# Reading the Binding Surface of a GntR Family Regulator

Let's begin with an arginine. It sits on a loop of our target, a GntR family transcriptional regulator from Pseudomonadota, and it offers a binder a positive charge, hydrogen-bond donors and a long stem to lean against.

Here is the target: MAYHWNDSQPIYLQLADQIKDLILNEDVTTGEALPSVRQLAIDYQVNPITVSKSYQILVDEDLITKKRGLGMFVSDHAKKILHQQQRQEFIDHQWPQVLHKIAQLDIDIDALIESLEKTGRKP

And here is our starting minibinder, 83 residues long: PPRLTEEEQDFIIDAMEGGDESLEDRRRRARRLRRSSDFEAFRAALELYIAALDSAIAAGEDRLSDEAQDRIDAIFARFVRAQ

Folding the sequences together gives this model.
């Protein structure tokens, strides 16, 4: 499988993000086995140490767990953790950029508030 | 920080993922890498792994206990993170 890597980020971070997307989109589900380090390295045409580093990030974040003799598996709490991570990323990094743009472009704040109220969404 | 050679990287992957290699063969590989490695911290990690393998072999085991393997995994994970 040929894959396109972004040159501005380390491959191990991009691979970790790919796996997070698979979990969040339910392409890999709770209790499902992930490929071995060496198999994933073959599939993505990357060095096995790069895969191991990606998997270690996911283990450290409790998104996957190692079952001795069986391999790497999606954790029971993975989807919840990912939703919390994505929510926090939006609040901390994306929303301030949106606010900056609103100010920069002099966007009508009352129109934006009305738009949010139409969705009916409240935290 | 010093980088591991490809051979050292393969060794760590094999040590952490397991496989069919006997404890004696793993010990032989670890001893060889210890003698050849320029990376002092990695040599120290290999010493700990060799000690664990020695203990399991002396006990007649064909694999490390789960507890010993967890300790070895934690030690080697530090090197994985640094790569």
């Amino acid at each position: 499988m040929a894959y396109h890597w972004n040159d501005s980020q380390p491959i191990y971070l991009q691979l970790a993000d790919q796996i997070k997307d698979l979990i969040l989109n339910e392409d890999v589900t709770t209790g499902e086995a992930l490929p071995s380090v060496r198999q994933l390295a073959i599939d993505y045409q990357v060095n096995p140490i790069t895969v191991s580093k990606s998997y270690q990030i996911l283990v450290d974040e409790d998104l996957i767990t190692k079952k001795r003799g069986l391999g790497m598996f999606v954790s029971d709490h993975a989807k919840k953790i990912l939703h919390q991570q994505q929510r926090q990323e939006f609040i901390d990094h994306q929303w301030p950029q949106v606010l900056h743009k609103i100010a920069q472009l002099d966007i009508d704040i009352d129109a934006l508030i009305e738009s949010l109220e139409k969705t009916g969404r409240k935290p | 920080p010093p980088r591991l050679t490809e051979e050292e990287q393969d060794f760590i992957i094999d040590a952490m993922e397991g496989g069919d290699e006997s404890l004696e063969d793993r010990r032989r590989r670890a001893r060889r890498l210890r003698r050849s490695s320029d990376f002092e911290a990695f040599r120290a990690a290999l010493e700990l792994y060799i000690a664990a393998l020695d203990s399991a072999i002396a006990a007649g085991e064909d694999r490390l206990s789960d507890e010993a393997q967890d300790r070895i995994d934690a030690i080697f994970a530090r090197f994985v993170r640094a790569q």

Every structure and every effect on binding here is computed, and none is measured.

That arginine is target Arg68, and it initially meets Gln69, Asp70 and Asp73 on the binder's fourth helix. Farther along that helix, Val80 and Arg81 face a target helix bearing Ser52, Lys53, Gln56 and Asp60. The binder's first helix covers target Val37, Arg38, Pro48 and Ile49. We compare each variant with the baseline, meaning the best design so far.

## The first helix and the loop beyond it

We start with Ile13Thr + Arg81Tyr. Relative to the baseline, the pair makes the predicted interaction much weaker. Binder Ile13 normally nestles among target Val37, Arg38, Pro48 and Ile49, while binder Arg81 lies against target Gln56 and forms a salt bridge with Asp60. The variant cannot be placed reliably on the target. Threonine is smaller and more polar than isoleucine, and tyrosine has no positive charge, so either mutation could be responsible.

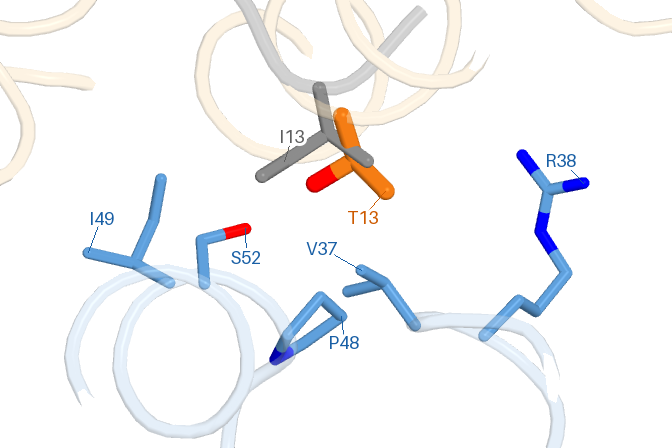
Ile13Thr, with the old side chain in gray, the new one in orange, and target Val37, Arg38, Pro48, Ile49 and Ser52 in blue. These views use one predicted model apiece and draw its polar contacts as dashes; the text goes by what most predictions agree on, which may be fewer bonds.

With Ala15Ile + Met16Arg in place, the binder is predicted to outperform the baseline. Position 15 makes no lasting contact either way. At position 16, arginine keeps methionine's backbone hydrogen bond to target Lys66 and adds a hydrogen bond to target Gln56, while binder Glu17 settles against target Ser36. The new bond plausibly outweighs bringing a positive charge near Lys66, although the mutations are not tested separately. We carry both forward.

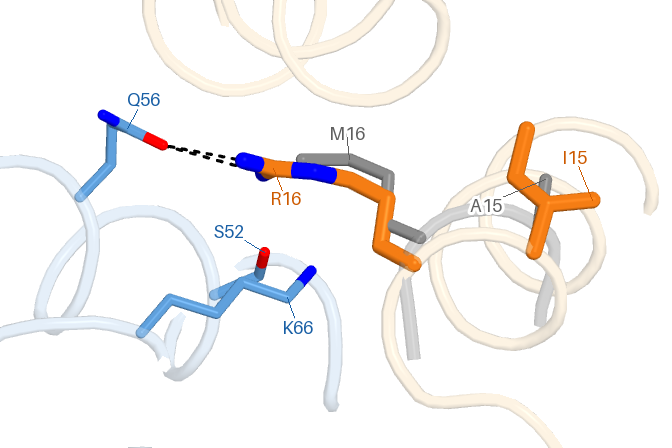
Met16Arg and Ala15Ile, with target Ser52, Gln56 and Lys66.

Predicted affinity for the Gly18Glu variant goes up. Glycine, in the loop after the first helix, has no regular partner on the target. Glutamate lies along target Arg68 and pairs with its charge. The neighbourhood adjusts as well: binder Leu64 and Ser65 gain backbone hydrogen bonds to that arginine, and binder Asp70 loses its salt bridge to it. The benefit probably comes from enclosing Arg68 more fully. Glu18 joins the baseline.

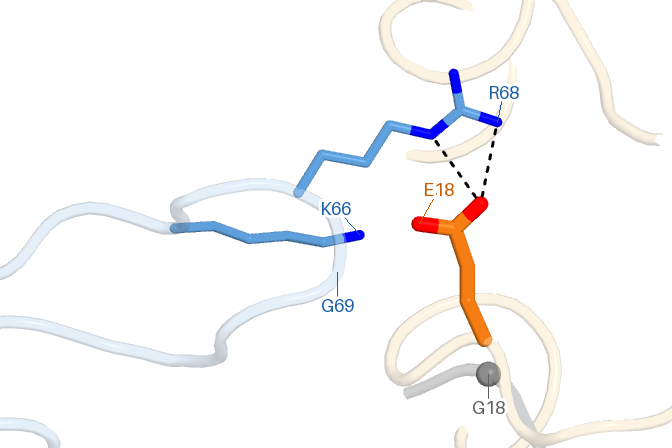
Gly18Glu, with target Lys66, Arg68 and Gly69.

## Along the fourth helix and its tail

Now take Asp14Gln + Arg81His, which greatly destabilizes the modelled complex. In the baseline, binder Asp14 pairs with target Arg38, and binder Arg81 with target Asp60. Glutamine is neutral, and histidine is short and mostly uncharged, so neither is likely to sustain a salt bridge. That remains an inference, because no trustworthy bound arrangement emerges.

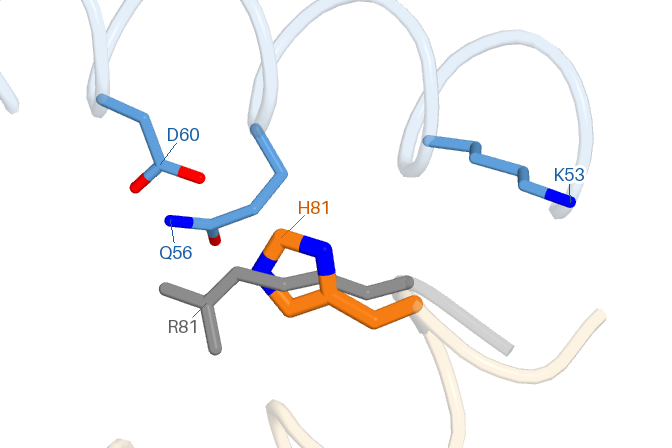
Arg81His, with target Lys53, Gln56 and Asp60.

Gln83Arg, on its own, makes the predicted interaction far weaker than the baseline's. The binder's terminal glutamine rests on target Ile49, whereas arginine finds no stable partner. Nearby contacts shift: binder Val80 and Arg81 let go of target Lys53, Val80 meets target Gln56, and binder Ala82 meets target Tyr12. Perhaps extra positive charge in the vicinity of Lys53 unsettles this end of the helix.

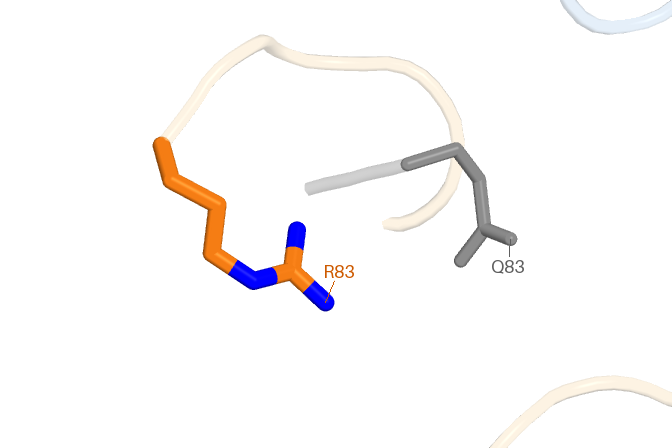
Gln83Arg, with the old binder laid onto the new pose and no target residue near enough to draw.

With Gln69Ala, the binder roughly matches the baseline in predicted binding. Glutamine leans on target Arg68, and alanine only grazes it. Meanwhile, binder Glu18 picks up a hydrogen bond to the backbone of target Gly69. Either the glutamine's packing matters little or the new bond compensates. We keep the glutamine.

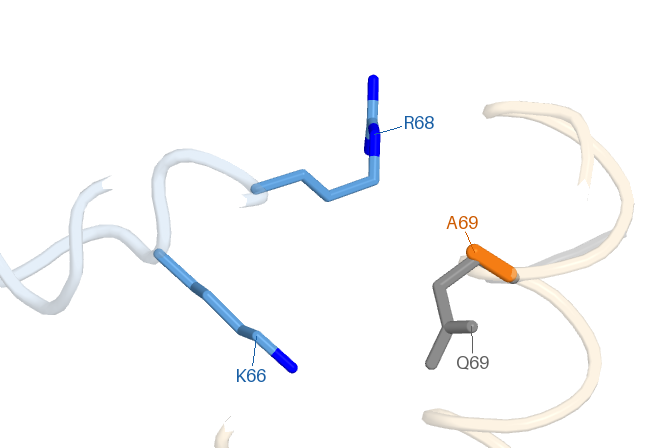
Gln69Ala, with target Lys66 and Arg68.

## Around and behind the contact face

Predicted affinity for Leu48Val stays about the same. This position is on the binder's third helix, and neither side chain engages the target consistently. Shortening it apparently leaves the binding face undisturbed, and the baseline stands.

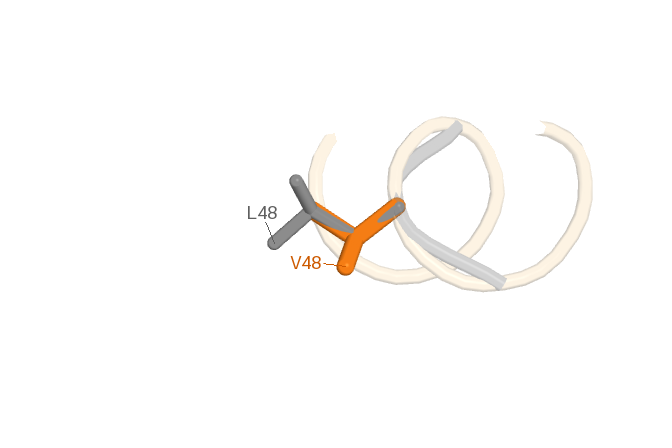
Leu48Val, with no target residue close enough to show.

Ile12Leu leaves the modelled complex about as stable as before. Isoleucine at this first-helix position has no persistent contact, and leucine just brushes target Ile49. Elsewhere, binder Val80 trades target Lys53 for Gln56, and binder Arg81 stops resting on that glutamine. These small exchanges seem to cancel, and we keep Ile12.

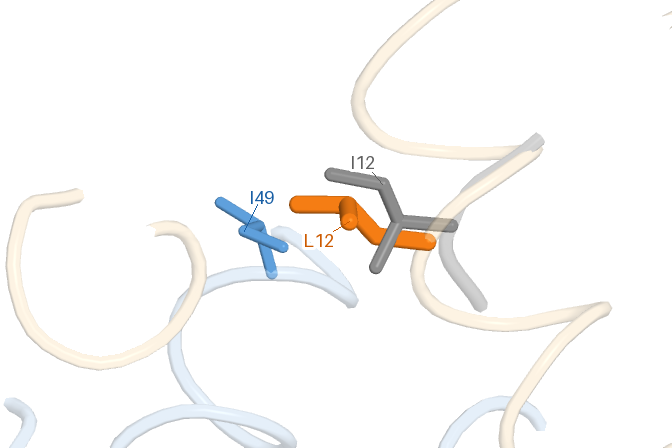
Ile12Leu, with target Ile49.

Relative to the baseline, Arg16Glu + Glu17Thr + Gln69Asp + Ala82Gln weakens the predicted interaction sharply. New salt bridges do form: binder Glu16 pairs with target Lys66, and binder Asp69 and Asp73 with target Arg68. But position 16 swaps its hydrogen bond from target Gln56 to Ser52, and binder Glu18 loses its bridge to Arg68. Threonine also gives up Glu17's packing and hydrogen bond at target Val37, while position 82 remains marginal. The lesson seems to be that new charge pairs need not repay the contacts they displace.

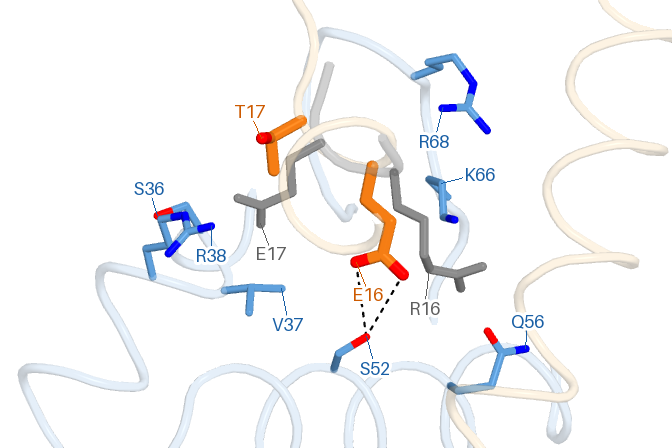
Arg16Glu and Glu17Thr, with target residues including Val37, Ser52, Gln56, Lys66 and Arg68.

With Gly19Ala + Asp20Pro + Arg31Glu + Ala45Gly, the binder is expected to outperform the baseline. None of these positions holds onto the target before or after: 19 and 20 are in a loop, 31 is on the second helix and 45 on the third. The only new interface feature is binder Arg16 sitting near target Lys66 again, so the contacts don't explain the gain. Alanine and proline might stiffen the loop carrying Glu18, but that is conjecture. All four mutations enter the baseline.

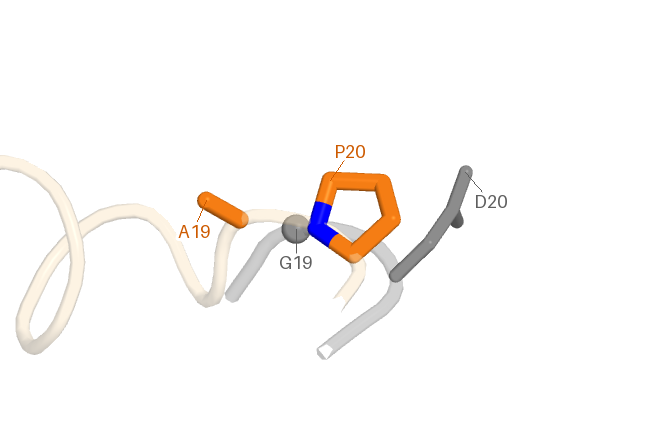
Gly19Ala and Asp20Pro, with no target residue within drawing range.

## Facing target Arg38, Asp60 and Arg68

Predicted affinity for Asp14Glu + Arg81Lys drops steeply. Both charges are conserved, and so are the salt bridges, from binder position 14 to target Arg38 and from 81 to target Asp60. Binder Asp10 does lose its backbone hydrogen bond to Arg38, but the contacts hardly account for so large a fall. Side-chain length and shape may matter at one or both positions.

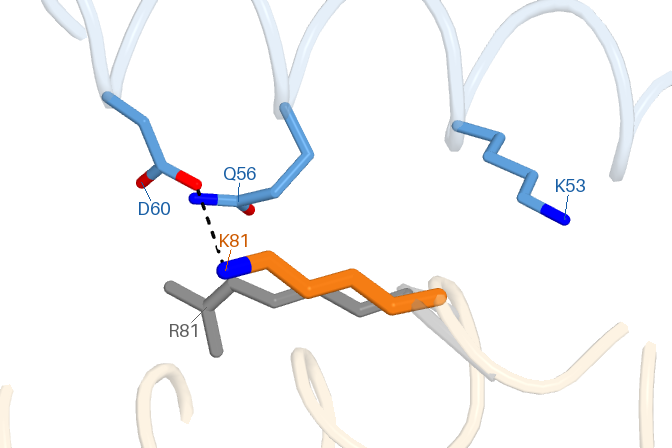
Arg81Lys, with target Lys53, Gln56 and Asp60.

Glu18Phe + Arg63Val + Ser65Asn + Arg81Leu strongly destabilizes the computed complex. Phenylalanine covers target Arg68 and Gly69 but cannot form glutamate's salt bridge. Leucine likewise keeps the packing on target Gln56 without the bridge to Asp60. Binder positions 64 and 65 lose their backbone hydrogen bonds to Arg68. Removing binder Arg63's like charge near that arginine, and regaining binder Asp70's bridge to it, apparently cannot make up the difference.

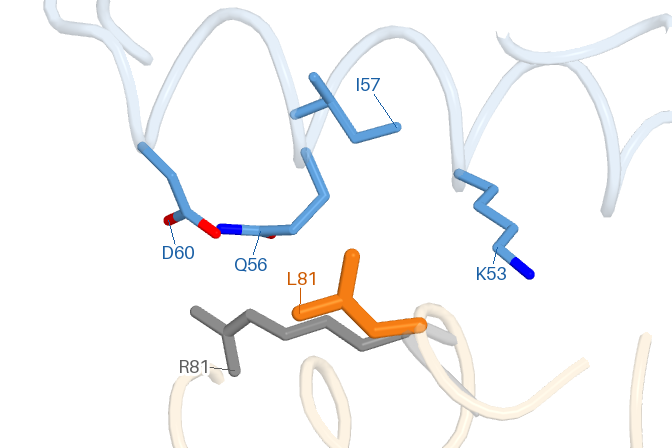
Arg81Leu, with target Lys53, Gln56, Ile57 and Asp60.

Compared with the baseline, Glu18Tyr + Leu64Thr makes the predicted interaction weaker. Tyrosine lies against target Arg68 and Gly69, again without a salt bridge, and threonine loses Leu64's backbone hydrogen bond to Arg68. Binder Asp66 gains some packing there, but this arginine seems to prefer polar partners to simple coverage.

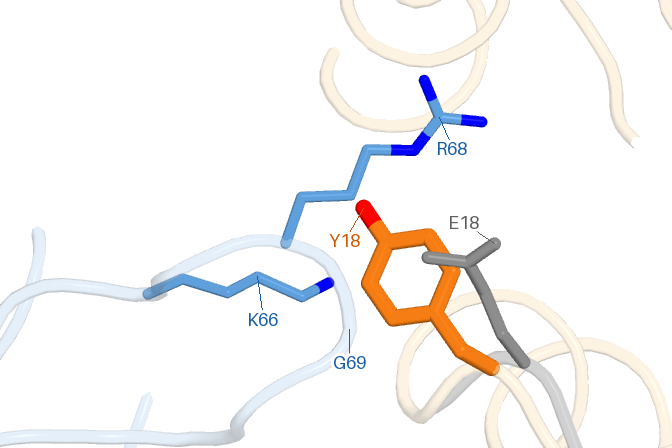
Glu18Tyr, with target Lys66, Arg68 and Gly69.

## The two contact helices and the nearby loops

With Asp10Gly + Asp14Thr + Glu17Arg + Val80Met, the binder is predicted to fall far short of the baseline. Binder Asp10 and Asp14 ordinarily pair with target Arg38, binder Glu17 holds target Val37, and binder Val80 fits against target Ser52 and Lys53. The variant has no dependable placement. Stripping the acids from the first helix and adding an arginine plausibly makes it a poor match for Arg38, though the longer methionine may contribute.

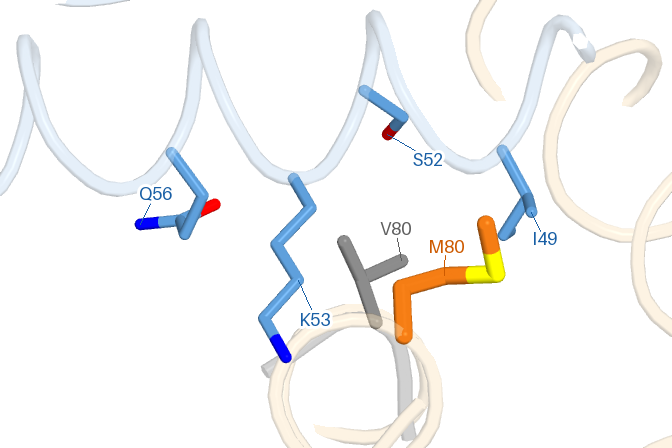
Val80Met, with the variant laid onto the earlier design's pose beside target Ile49, Ser52, Lys53 and Gln56.

For Asp14Gln + Val80Tyr, predicted affinity goes down a long way. The docking is too uncertain to give us new contacts. Glutamine removes a charge facing target Arg38, and tyrosine puts a large ring where compact valine meets target Ser52 and Lys53. Lost attraction, crowding or both could be at work.

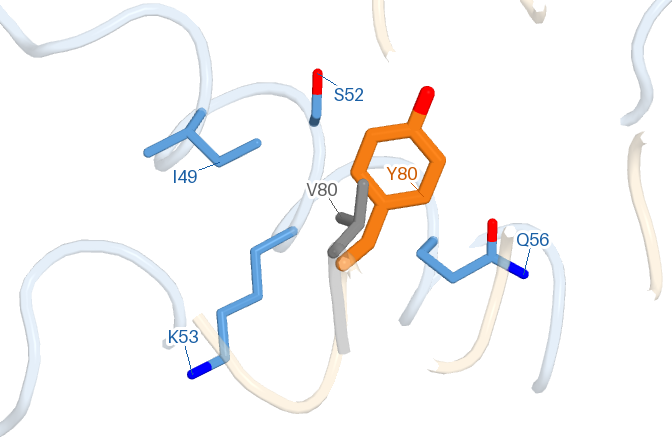
Val80Tyr, with target Ile49, Ser52, Lys53 and Gln56.

Asp10Tyr + Arg16Glu + Val80Thr + Arg81Thr leaves the modelled complex much less stable. Tyrosine touches target Arg38 and Pro48 but forfeits aspartate's salt bridge and backbone hydrogen bond. Binder Glu16 keeps the backbone bond to target Lys66 and loses the bond to Gln56. Both threonines merely skim the target helix, and the bridge to Asp60 is gone. Even the unchanged binder Ile13 slips off target Arg38 and Ile49, suggesting that both helices sit less snugly.

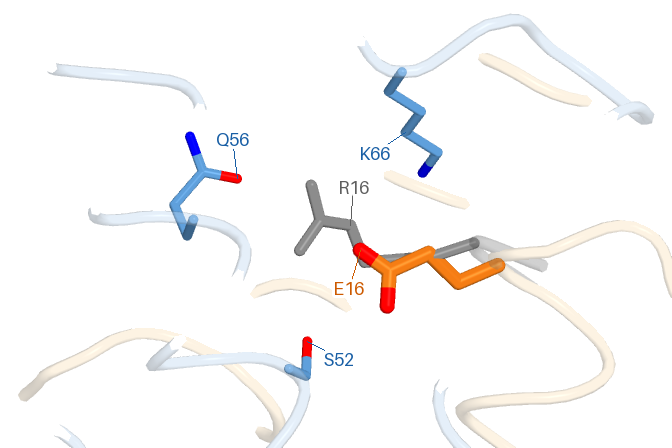
Arg16Glu, with target Ser52, Gln56 and Lys66.

Against the baseline, Arg16Tyr + Glu17Asp + Glu18Phe + Ala82Lys makes the expected interaction far weaker. No credible binding geometry appears, so we reason from the old contacts. Tyrosine may miss arginine's hydrogen bond to target Gln56, aspartate may be too short to reach the backbone of target Val37, and phenylalanine has no charge for target Arg68. Lysine also brings a like charge near target Lys53. We cannot separate these effects.

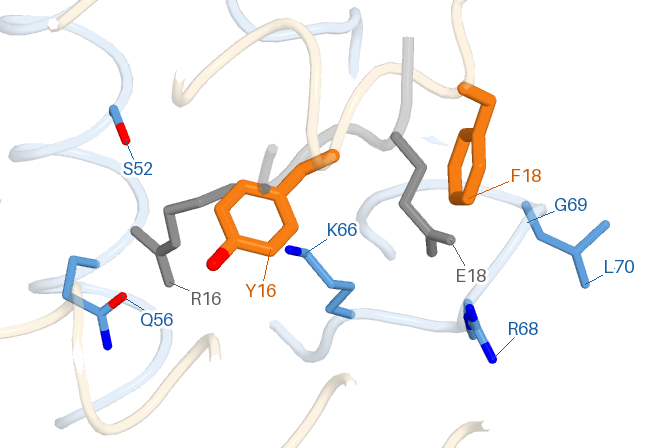
Glu18Phe and Arg16Tyr, with the variant laid onto the earlier design's pose beside target residues including Gln56, Lys66 and Arg68.

With Arg3Pro in place, predicted binding is about level with the baseline. Neither residue, in the binder's opening loop, keeps any contact with the target, which probably explains the indifference. We retain Arg3.

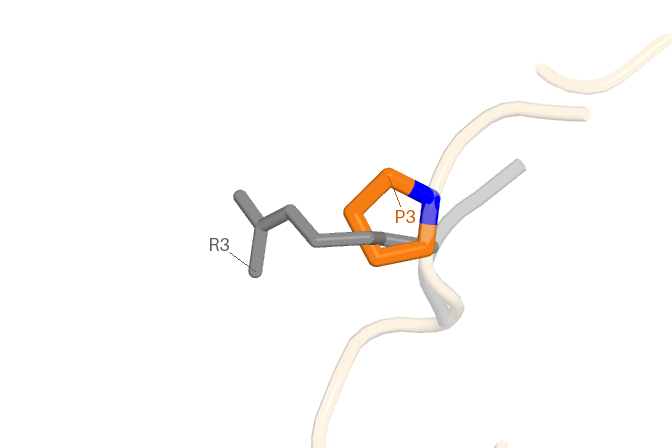
Arg3Pro, with no target residue near enough to appear.

## The interface as a whole

The best design overall carries Ala15Ile + Met16Arg + Gly18Glu + Gly19Ala + Asp20Pro + Arg31Glu + Ala45Gly. Its predicted binding is far better than the starting design's, and its interface is modelled with confidence.

Here is its sequence: PPRLTEEEQDFIIDIREEAPESLEDRRRRAERLRRSSDFEAFRAGLELYIAALDSAIAAGEDRLSDEAQDRIDAIFARFVRAQ

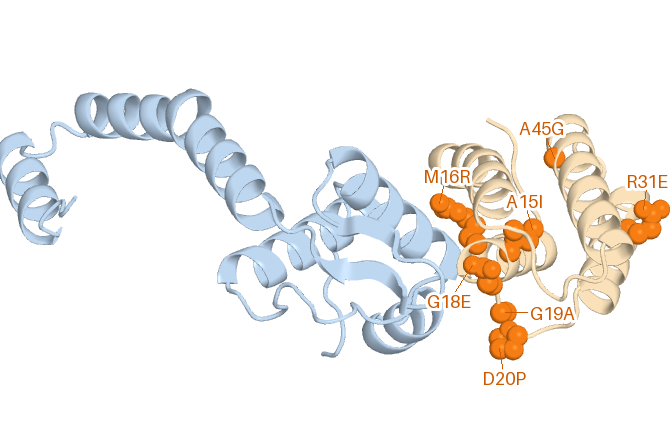
The whole final complex, with the target in pale blue, the binder in pale orange, and side chains that differ from the start as orange spheres.

So what does this target want? On the binder's first helix, the predictions favor aspartates at 10 and 14 for target Arg38, a hydrophobic Ile13 for the patch beside it, and Glu17 reaching the backbone of target Val37. At 16, they favor a long hydrogen-bond donor, arginine, for target Gln56. At the binder's far end, they favor compact Val80, Arg81 paired with target Asp60, and neutral Gln83 against target Ile49. Most of these preferences come from combined mutations, so treat the individual assignments as inferences.

The clearest single gain in predicted affinity comes from binder Glu18, which meets target Arg68 alongside the backbone of binder Leu64 and Ser65. The predictions argue against trading these charged partners for aromatic or aliphatic groups, against arginine at the binder's C-terminus, and against assuming that side chains of the same charge are interchangeable.